# Side chains at an antibody interface

The target is a phosphopantetheine-binding protein from an unclassified Thiocapsa.

Target sequence: MFDDIEETLRDIISKSLKVDKDLIQKDSSLEDWGGDSLDFIETLFAIETQFDIGLPDVGGGRDLNFEKLANMVREQVAKRS

Starting antibody Fv, with heavy (HC) and light (LC) chains each numbered sequentially: VH: QVQLVQSGAEVKKPGSSVKVSCKASGGSFSRSIVSWVRQAPGQGLEWMGWILAHFGMDNYAQKFQGRVIITADESSNTAYMELNSLKSEDTAVYYCAKIEYEESKGFGLLRLKGLDIWGQGTMVTVSS VL: DIVLTQTPLSLPVSLGDQASISCRSSQSQLDSYGDDYLHWYLQKPGQSPKLLIYKVSNRASGVPDRFSGSGSGTDFTLKISRVEAEDLGVYFCSQLLGDLTTTFGAGTKLELK

All structures and outcomes here are computed predictions, and none has been checked by experiment.

## Step 1: HC Phe55→Gly

HC Phe55, in CDR-H2, rests against target Leu44, Phe45, Glu48, Leu55 and Val58, while its backbone hydrogen-bonds to Gly59 and Gly60. How would binding shift with glycine here?

It is predicted to weaken sharply, so the starting design remains the template. No reliable bound structure emerges, which suggests that the ring anchors the antibody in this largely hydrophobic pocket.

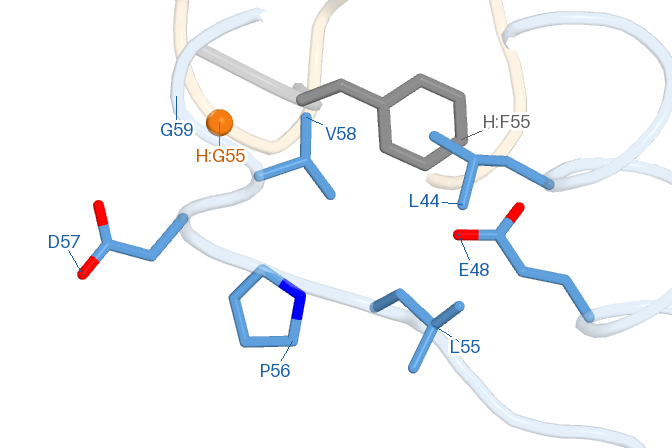
HC Phe55→Gly near target Leu44, Glu48 and Val58, with the old side chain gray, the new residue orange and the target blue. Throughout, dashed lines are the polar contacts of just the one model drawn; only those that persist from model to model count as bonds in the text.

## Step 2: HC Arg31→Ala, Leu109→Ile and Leu110→Tyr

HC Arg31 touches target Phe45 and forms a salt bridge with Glu48. HC Leu109 lies against target Glu42, which HC Leu110 only grazes. How would these replacements change engagement?

Predicted engagement is about unchanged, and the template stays. The salt bridge goes and HC Phe107 leaves the target, but HC Ile109 reaches target Lys15 and HC Tyr110 meets Ala46 and Thr49. Gains may offset losses.

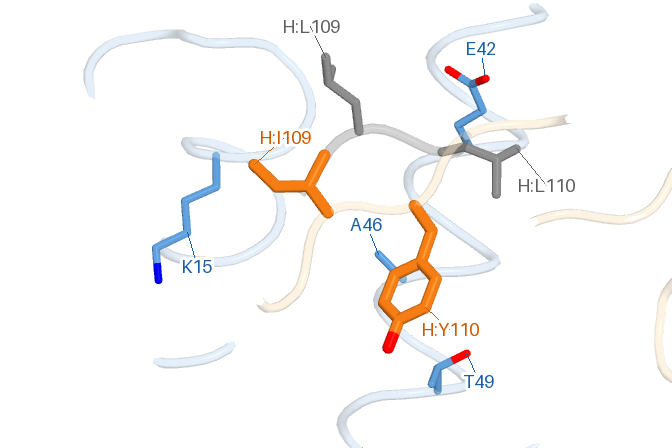
HC Leu110→Tyr and Leu109→Ile near target Lys15, Glu42, Ala46 and Thr49, with the old binder overlaid on the new pose.

## Step 3: HC Tyr101→His

HC Tyr101, in CDR-H3, leans on target Phe45. Would a histidine variant outcompete the template?

No, it is expected to lose badly. Histidine makes no lasting contact, and CDR-H2 rearranges its grip. The smaller, more polar ring probably covers target Phe45 poorly.

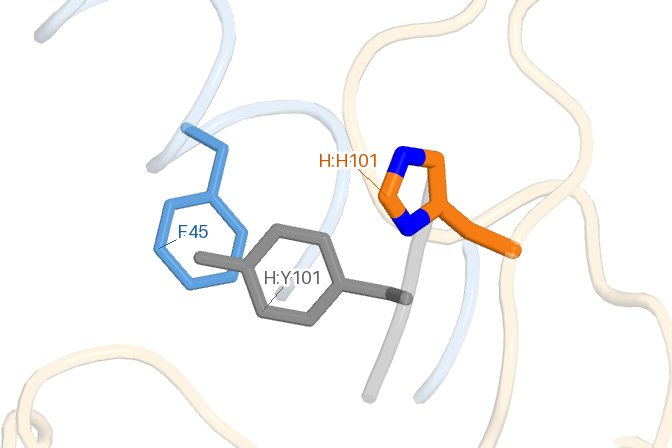
HC Tyr101→His beside target Phe45.

## Step 4: HC Leu112→Trp

HC Leu112, also in CDR-H3, touches target Leu38. How would binding shift with tryptophan?

It is predicted to weaken. Yet tryptophan keeps target Leu38, adds Ile41, Glu42 and Phe45, and hydrogen-bonds to Glu42. These contacts do not explain the loss, although the bulk may strain the loop.

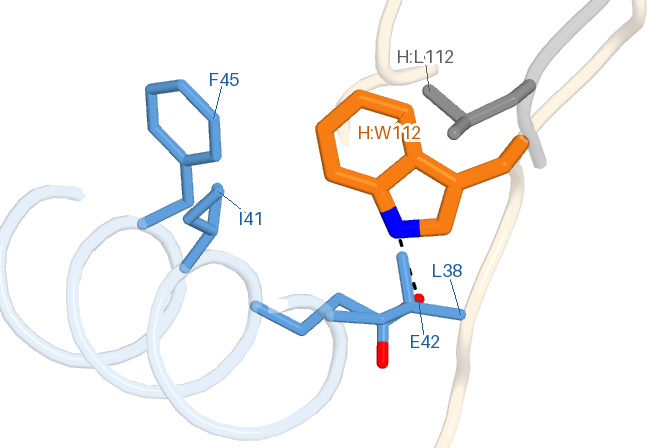
HC Leu112→Trp with target Leu38, Ile41, Glu42 and Phe45.

## Step 5: HC Ala53→Gly

HC Ala53 only brushes target Asp57. What would removing its methyl group do to engagement?

Modelled engagement weakens. Glycine has no steady contact, and neighboring HC His54 loses its backbone hydrogen bond to target Asp57. Added flexibility may unsettle the CDR-H2 turn.

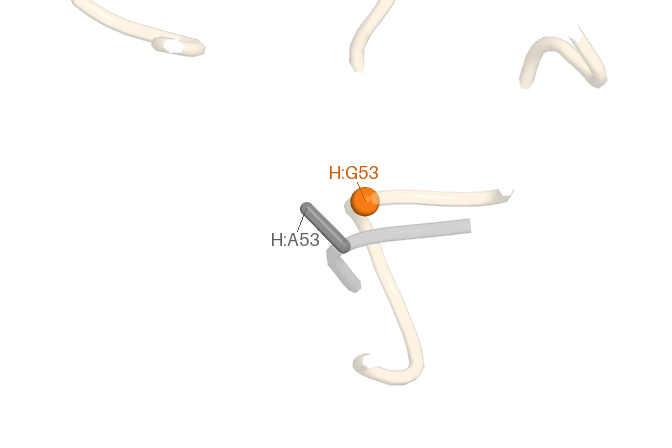
HC Ala53→Gly, with no target residue close enough to draw.

## Step 6: HC Phe55→Tyr

HC Phe55 fills the pocket between target Leu44, Phe45, Leu55 and Val58, beside Glu48. Would a variant with a hydroxyl on that ring outcompete the template?

No, it is predicted to fall far behind. Tyrosine hydrogen-bonds to target Glu48 but loses Leu55 and the backbone bond to Gly59. HC His54 gives up its bonds to target Glu48 and Asp57, turning to the Leu55 backbone. With these neighbors, the hydroxyl seems hard to accommodate.

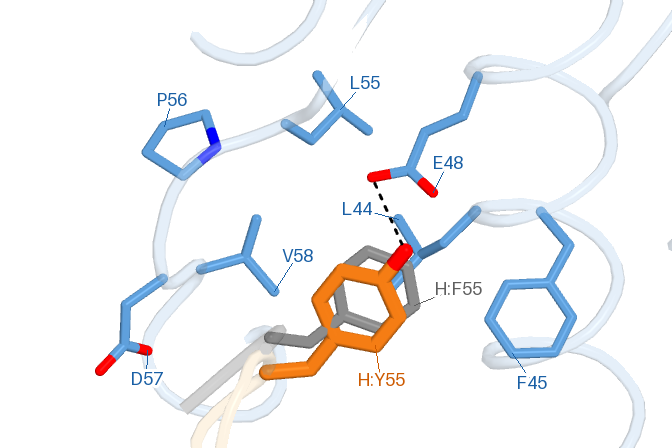
HC Phe55→Tyr among target Leu44, Phe45, Glu48, Leu55 and Val58.

## Step 7: HC Phe107→Trp

HC Phe107, in CDR-H3, sits against target Ile12 and Lys15. How would binding respond to a larger ring?

It is expected to weaken greatly. Tryptophan keeps both partners, but CDR-H2 loses contacts with target Leu55, Asp57 and Gly59. Perhaps the extra bulk shifts the whole antibody, with the cost paid elsewhere.

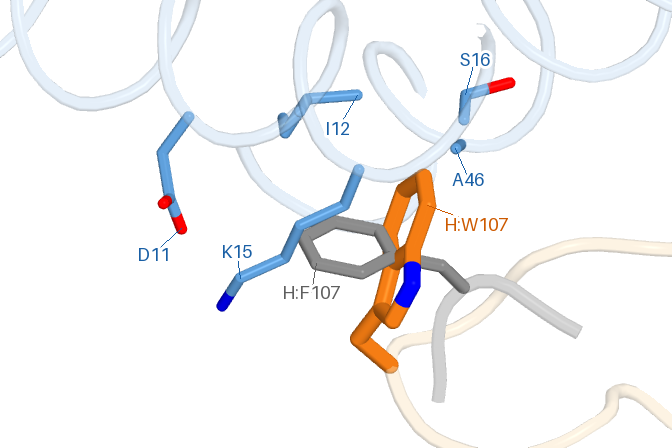
HC Phe107→Trp near target Ile12, Lys15 and Ser16.

## Step 8: HC Phe55→Leu

The HC Phe55 ring spans the pocket from target Leu44 and Val58 to Phe45, Glu48 and Leu55. How would leucine, also hydrophobic, change engagement?

Computed engagement drops steeply. Leucine holds only target Leu44 and Val58, and its backbone bonding moves to Val58. The pocket apparently needs the breadth of a ring as well as hydrophobicity.

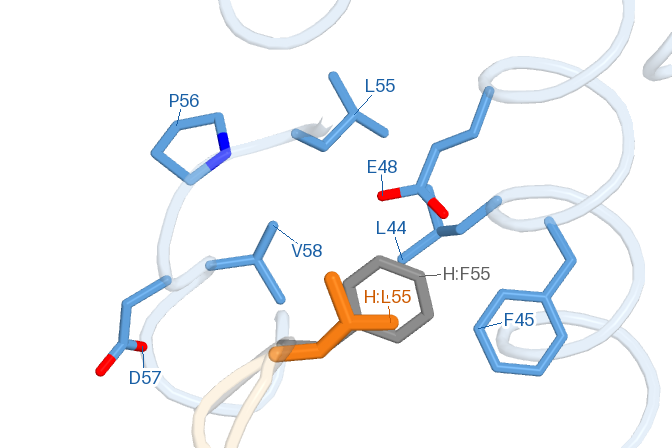
HC Phe55→Leu among target Leu44, Phe45, Glu48, Leu55 and Val58.

## Step 9: HC Arg31→Gly, Gly56→Asp and Leu109→Phe

HC Arg31 pairs with target Glu48 and touches Phe45, HC Gly56 skims target Asp57, Gly59 and Gly60, and HC Leu109 meets target Glu42. Would this variant outcompete the template?

Plausibly not; the prediction has them evenly matched, and the template stays. HC Phe109 keeps target Glu42, while HC Asp56 contacts target Gly60 and the like-charged Asp57. As in step 2, the salt bridge and the HC Phe107 contacts vanish, so neither looks indispensable.

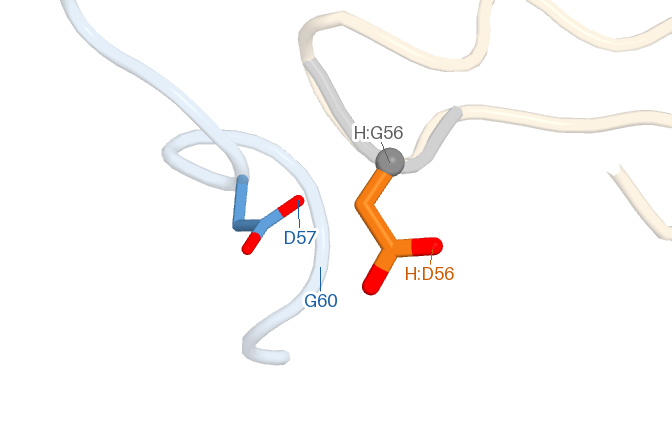
HC Gly56→Asp beside target Asp57 and Gly60.

## Step 10: LC Tyr37→His

LC Tyr37, in CDR-L1, touches target Leu38. How would binding shift with histidine?

It is predicted to hold about level, and the template stays. Histidine still reaches target Leu38, so either ring seems adequate here.

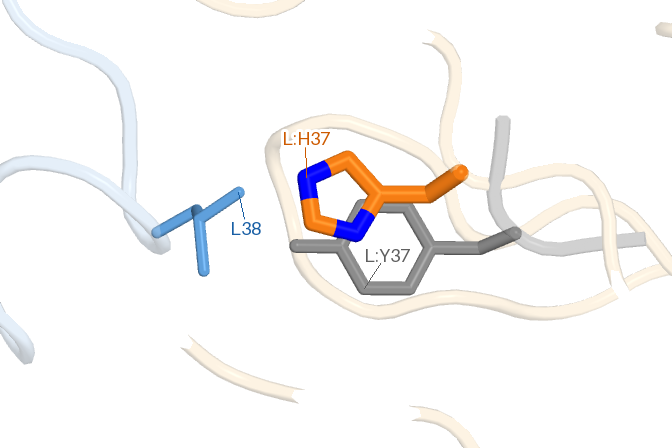
LC Tyr37→His beside target Leu38.

## Step 11: HC Phe55→His

HC Phe55 contacts both the hydrophobic pocket and target Glu48. How would a ring that can donate a hydrogen bond change engagement?

Predicted engagement becomes much weaker. Histidine bonds to target Glu48 in place of HC His54, but loses target Leu55, Val58 and the backbone bonds to Gly59 and Gly60. It is probably too small and polar to fill the pocket.

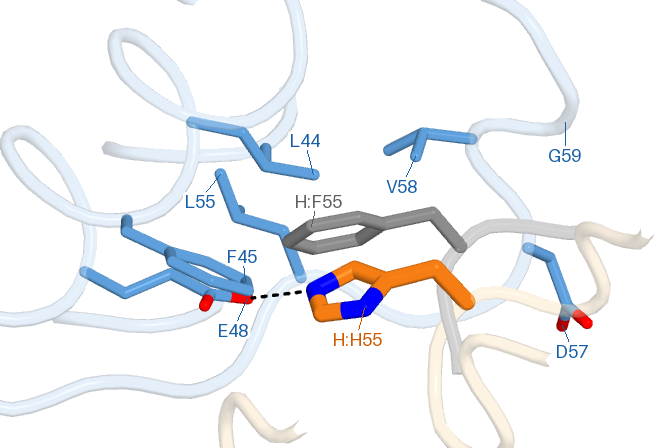
HC Phe55→His among target Leu44, Phe45, Glu48, Leu55 and Val58.

## Step 12: HC Leu109→Ile

HC Leu109 lies against target Glu42. Would isoleucine, now on its own, outcompete the template?

Plausibly not; the modelled pair are about equal, and the template stays. Isoleucine touches target Ser16 instead. Alongside steps 2 and 9, this suggests a hydrophobic position with no fixed partner.

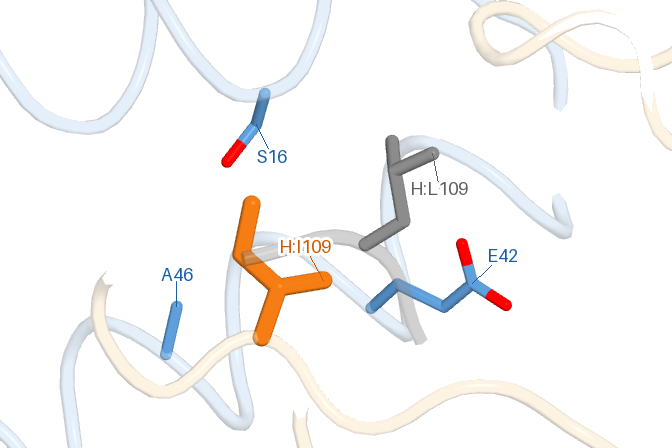
HC Leu109→Ile near target Ser16, Glu42 and Ala46, with the old binder overlaid on the new pose.

## Step 13: LC Ser32→Tyr

LC Ser32, in CDR-L1, hydrogen-bonds to target Asp39. How would binding shift with tyrosine?

It is expected to weaken. Tyrosine lies against target Leu17, Lys18 and Asp39 and makes a backbone bond to Lys18, but the hydrogen bond to Asp39 is gone. A small polar group may suit this charged patch better.

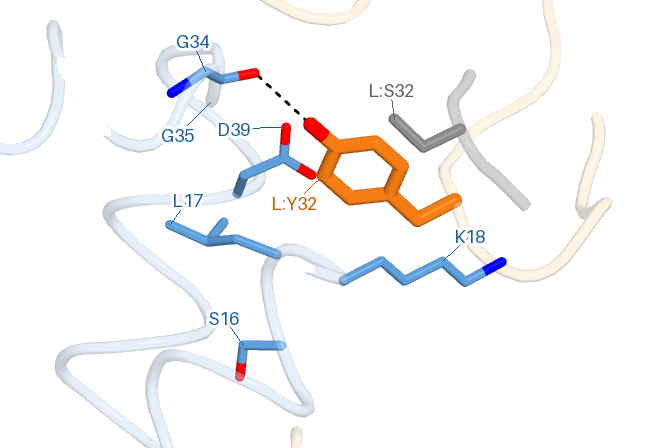
LC Ser32→Tyr near target Leu17, Lys18 and Asp39.

## Step 14: HC Glu103→Tyr

HC Glu103, in CDR-H3, has no persistent contact with the target. How would tyrosine change engagement?

It strengthens predicted engagement, and this variant becomes the template. Tyrosine makes no steady contact either, so direct contacts cannot explain the gain. Removing a negative charge near an acidic target may help, as may a change in loop shape.

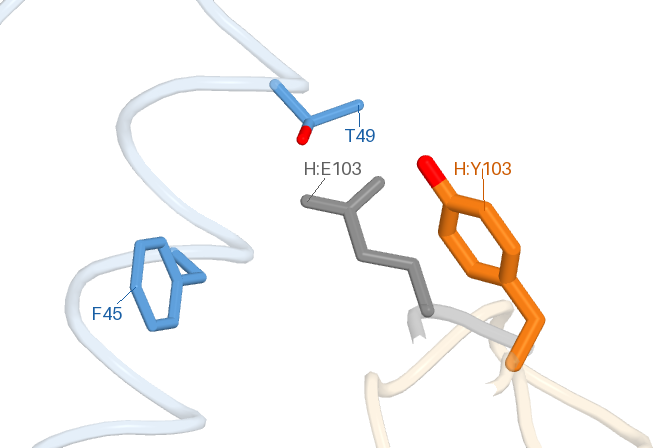
HC Glu103→Tyr with target Phe45 and Thr49.

## Step 15: HC Phe55→Tyr, HC Leu110→Ile and LC Asp99→Asn

In the new template, HC Phe55 still fills its pocket, HC Leu110 rests on target Phe45, and LC Asp99 grazes target Ser37. Would this variant outcompete it?

No, it is predicted to lose by a wide margin. HC Ile110 adds target Ala46, and LC Asn99 remains peripheral. HC Tyr55 bonds to target Glu48, while HC His54 loses target Glu48, Pro56 and Asp57. That echoes step 6, though the blame cannot be assigned to one replacement.

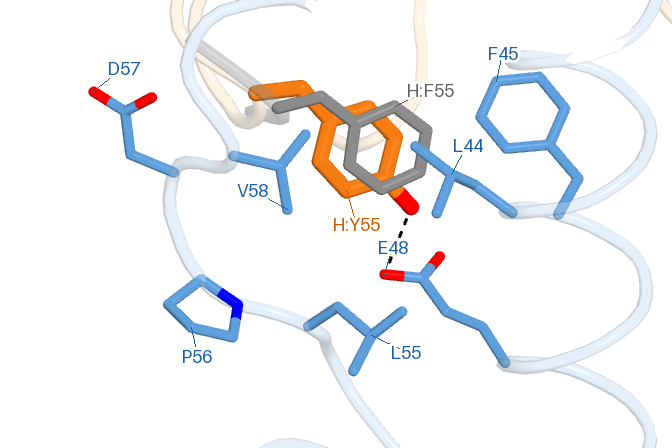
HC Phe55→Tyr among target Leu44, Phe45, Glu48, Leu55 and Pro56.

## Step 16: HC Gly56→Glu, HC Tyr101→Arg and LC Gly98→His

HC Gly56 skims the target loop around Asp57, HC Tyr101 leans on target Phe45, and LC Gly98 makes a backbone bond to target Leu38. How would binding shift with all three replaced?

Computed binding weakens severely. LC His98 keeps its bond and adds target Asp36, HC Arg101 still touches target Phe45, and HC Glu56 approaches the like-charged target Asp57. Step 9 tolerated a similar charge, so losing tyrosine at HC 101 is a reasonable, unproven suspect.

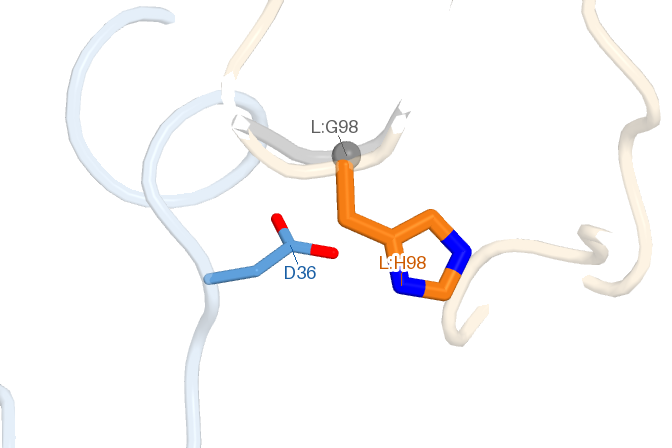
LC Gly98→His beside target Asp36.

## Step 17: HC Phe55→Tyr

HC Phe55 occupies its usual pocket beside target Glu48. How would tyrosine alone change engagement, now that the template carries HC Tyr103?

Modelled engagement weakens, though less than in step 6. Tyrosine preserves the pocket contacts and bonds to target Glu48, while LC Tyr33 loses its bond to the target Ser16 backbone. HC His54 keeps its bonds this time, so their disruption cannot be the whole explanation.

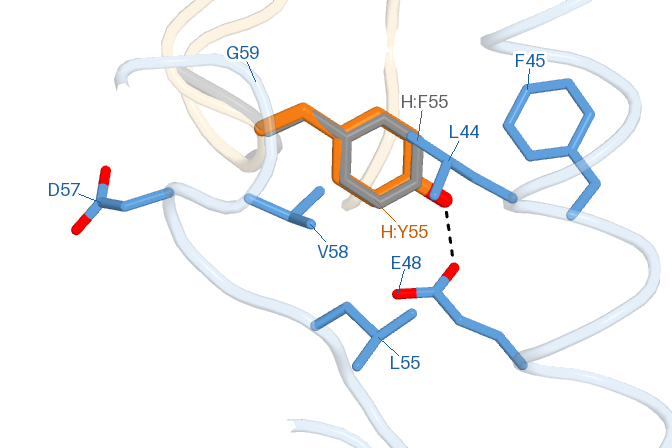
HC Phe55→Tyr among target Leu44, Phe45, Glu48, Val58 and Gly59.

## Step 18: HC Leu52→Phe, His54→Tyr and Phe55→Tyr

HC Leu52 touches target Ile41. HC His54 bonds to target Glu48 and the Asp57 backbone and rests on Pro56, while HC Phe55 fills the pocket. Would this variant outcompete the template?

Yes, it is predicted to win, and it becomes the template. HC Phe52 spans target Ile41 and Phe45. HC Tyr54 lies on target Leu55 and Pro56 and keeps the Asp57 bond, leaving Glu48 to hydrogen-bond with HC Tyr55. Since tyrosine at HC 55 loses alone, its new neighbors probably make the difference, though their shares are unknown.

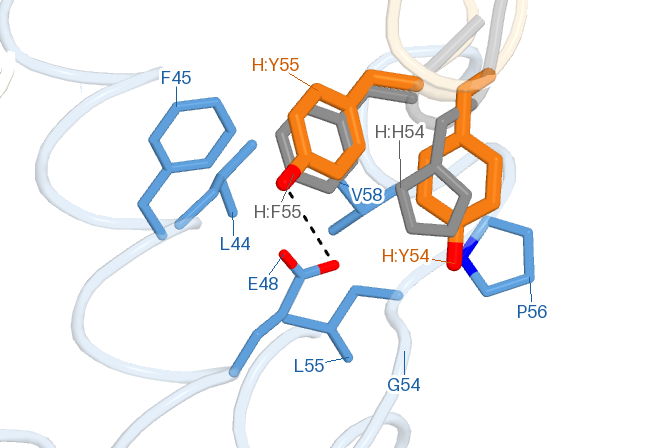
HC Phe55→Tyr and His54→Tyr near target Phe45, Glu48, Leu55 and Pro56.

## The resulting design

The best design carries HC Leu52→Phe, His54→Tyr, Phe55→Tyr and Glu103→Tyr. Its modelled interface is confident, and it is predicted to bind far better than the start.

Final sequence: VH: QVQLVQSGAEVKKPGSSVKVSCKASGGSFSRSIVSWVRQAPGQGLEWMGWIFAYYGMDNYAQKFQGRVIITADESSNTAYMELNSLKSEDTAVYYCAKIEYEYSKGFGLLRLKGLDIWGQGTMVTVSS VL: DIVLTQTPLSLPVSLGDQASISCRSSQSQLDSYGDDYLHWYLQKPGQSPKLLIYKVSNRASGVPDRFSGSGSGTDFTLKISRVEAEDLGVYFCSQLLGDLTTTFGAGTKLELK

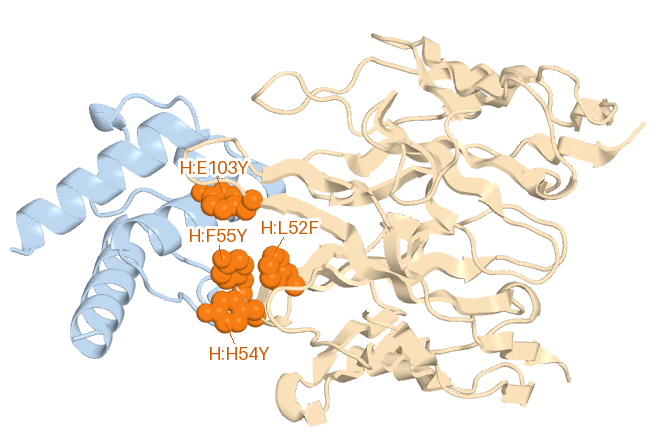
The final complex, with the target pale blue, the binder pale orange and the side chains that differ from the start as orange spheres.

## What this target asks of a binder

The predictions favor a six-membered aromatic ring at HC 55, in the pocket formed by target Leu44, Phe45, Leu55 and Val58. Phenylalanine suits the original loop, while tyrosine comes out ahead only alongside HC Phe52 and Tyr54. Alanine at HC 53 appears to support the loop's backbone bonding to the target.

They also favor hydrophobic cover along the target helix. In the final model, HC Phe52, Tyr101, Tyr103 and Leu110 surround target Phe45, HC Met57 meets target Phe40 and Ile41, and HC Leu112 and LC Leu100 rest on target Leu38. HC 31, HC 109 and LC 37 look more forgiving.

The predictions disfavor smaller residues at HC 55, histidine at HC 101, glycine at HC 53, tryptophan at HC 107 or 112, and tyrosine at LC 32. On this surface, a larger side chain can touch more of the target and still lower predicted binding.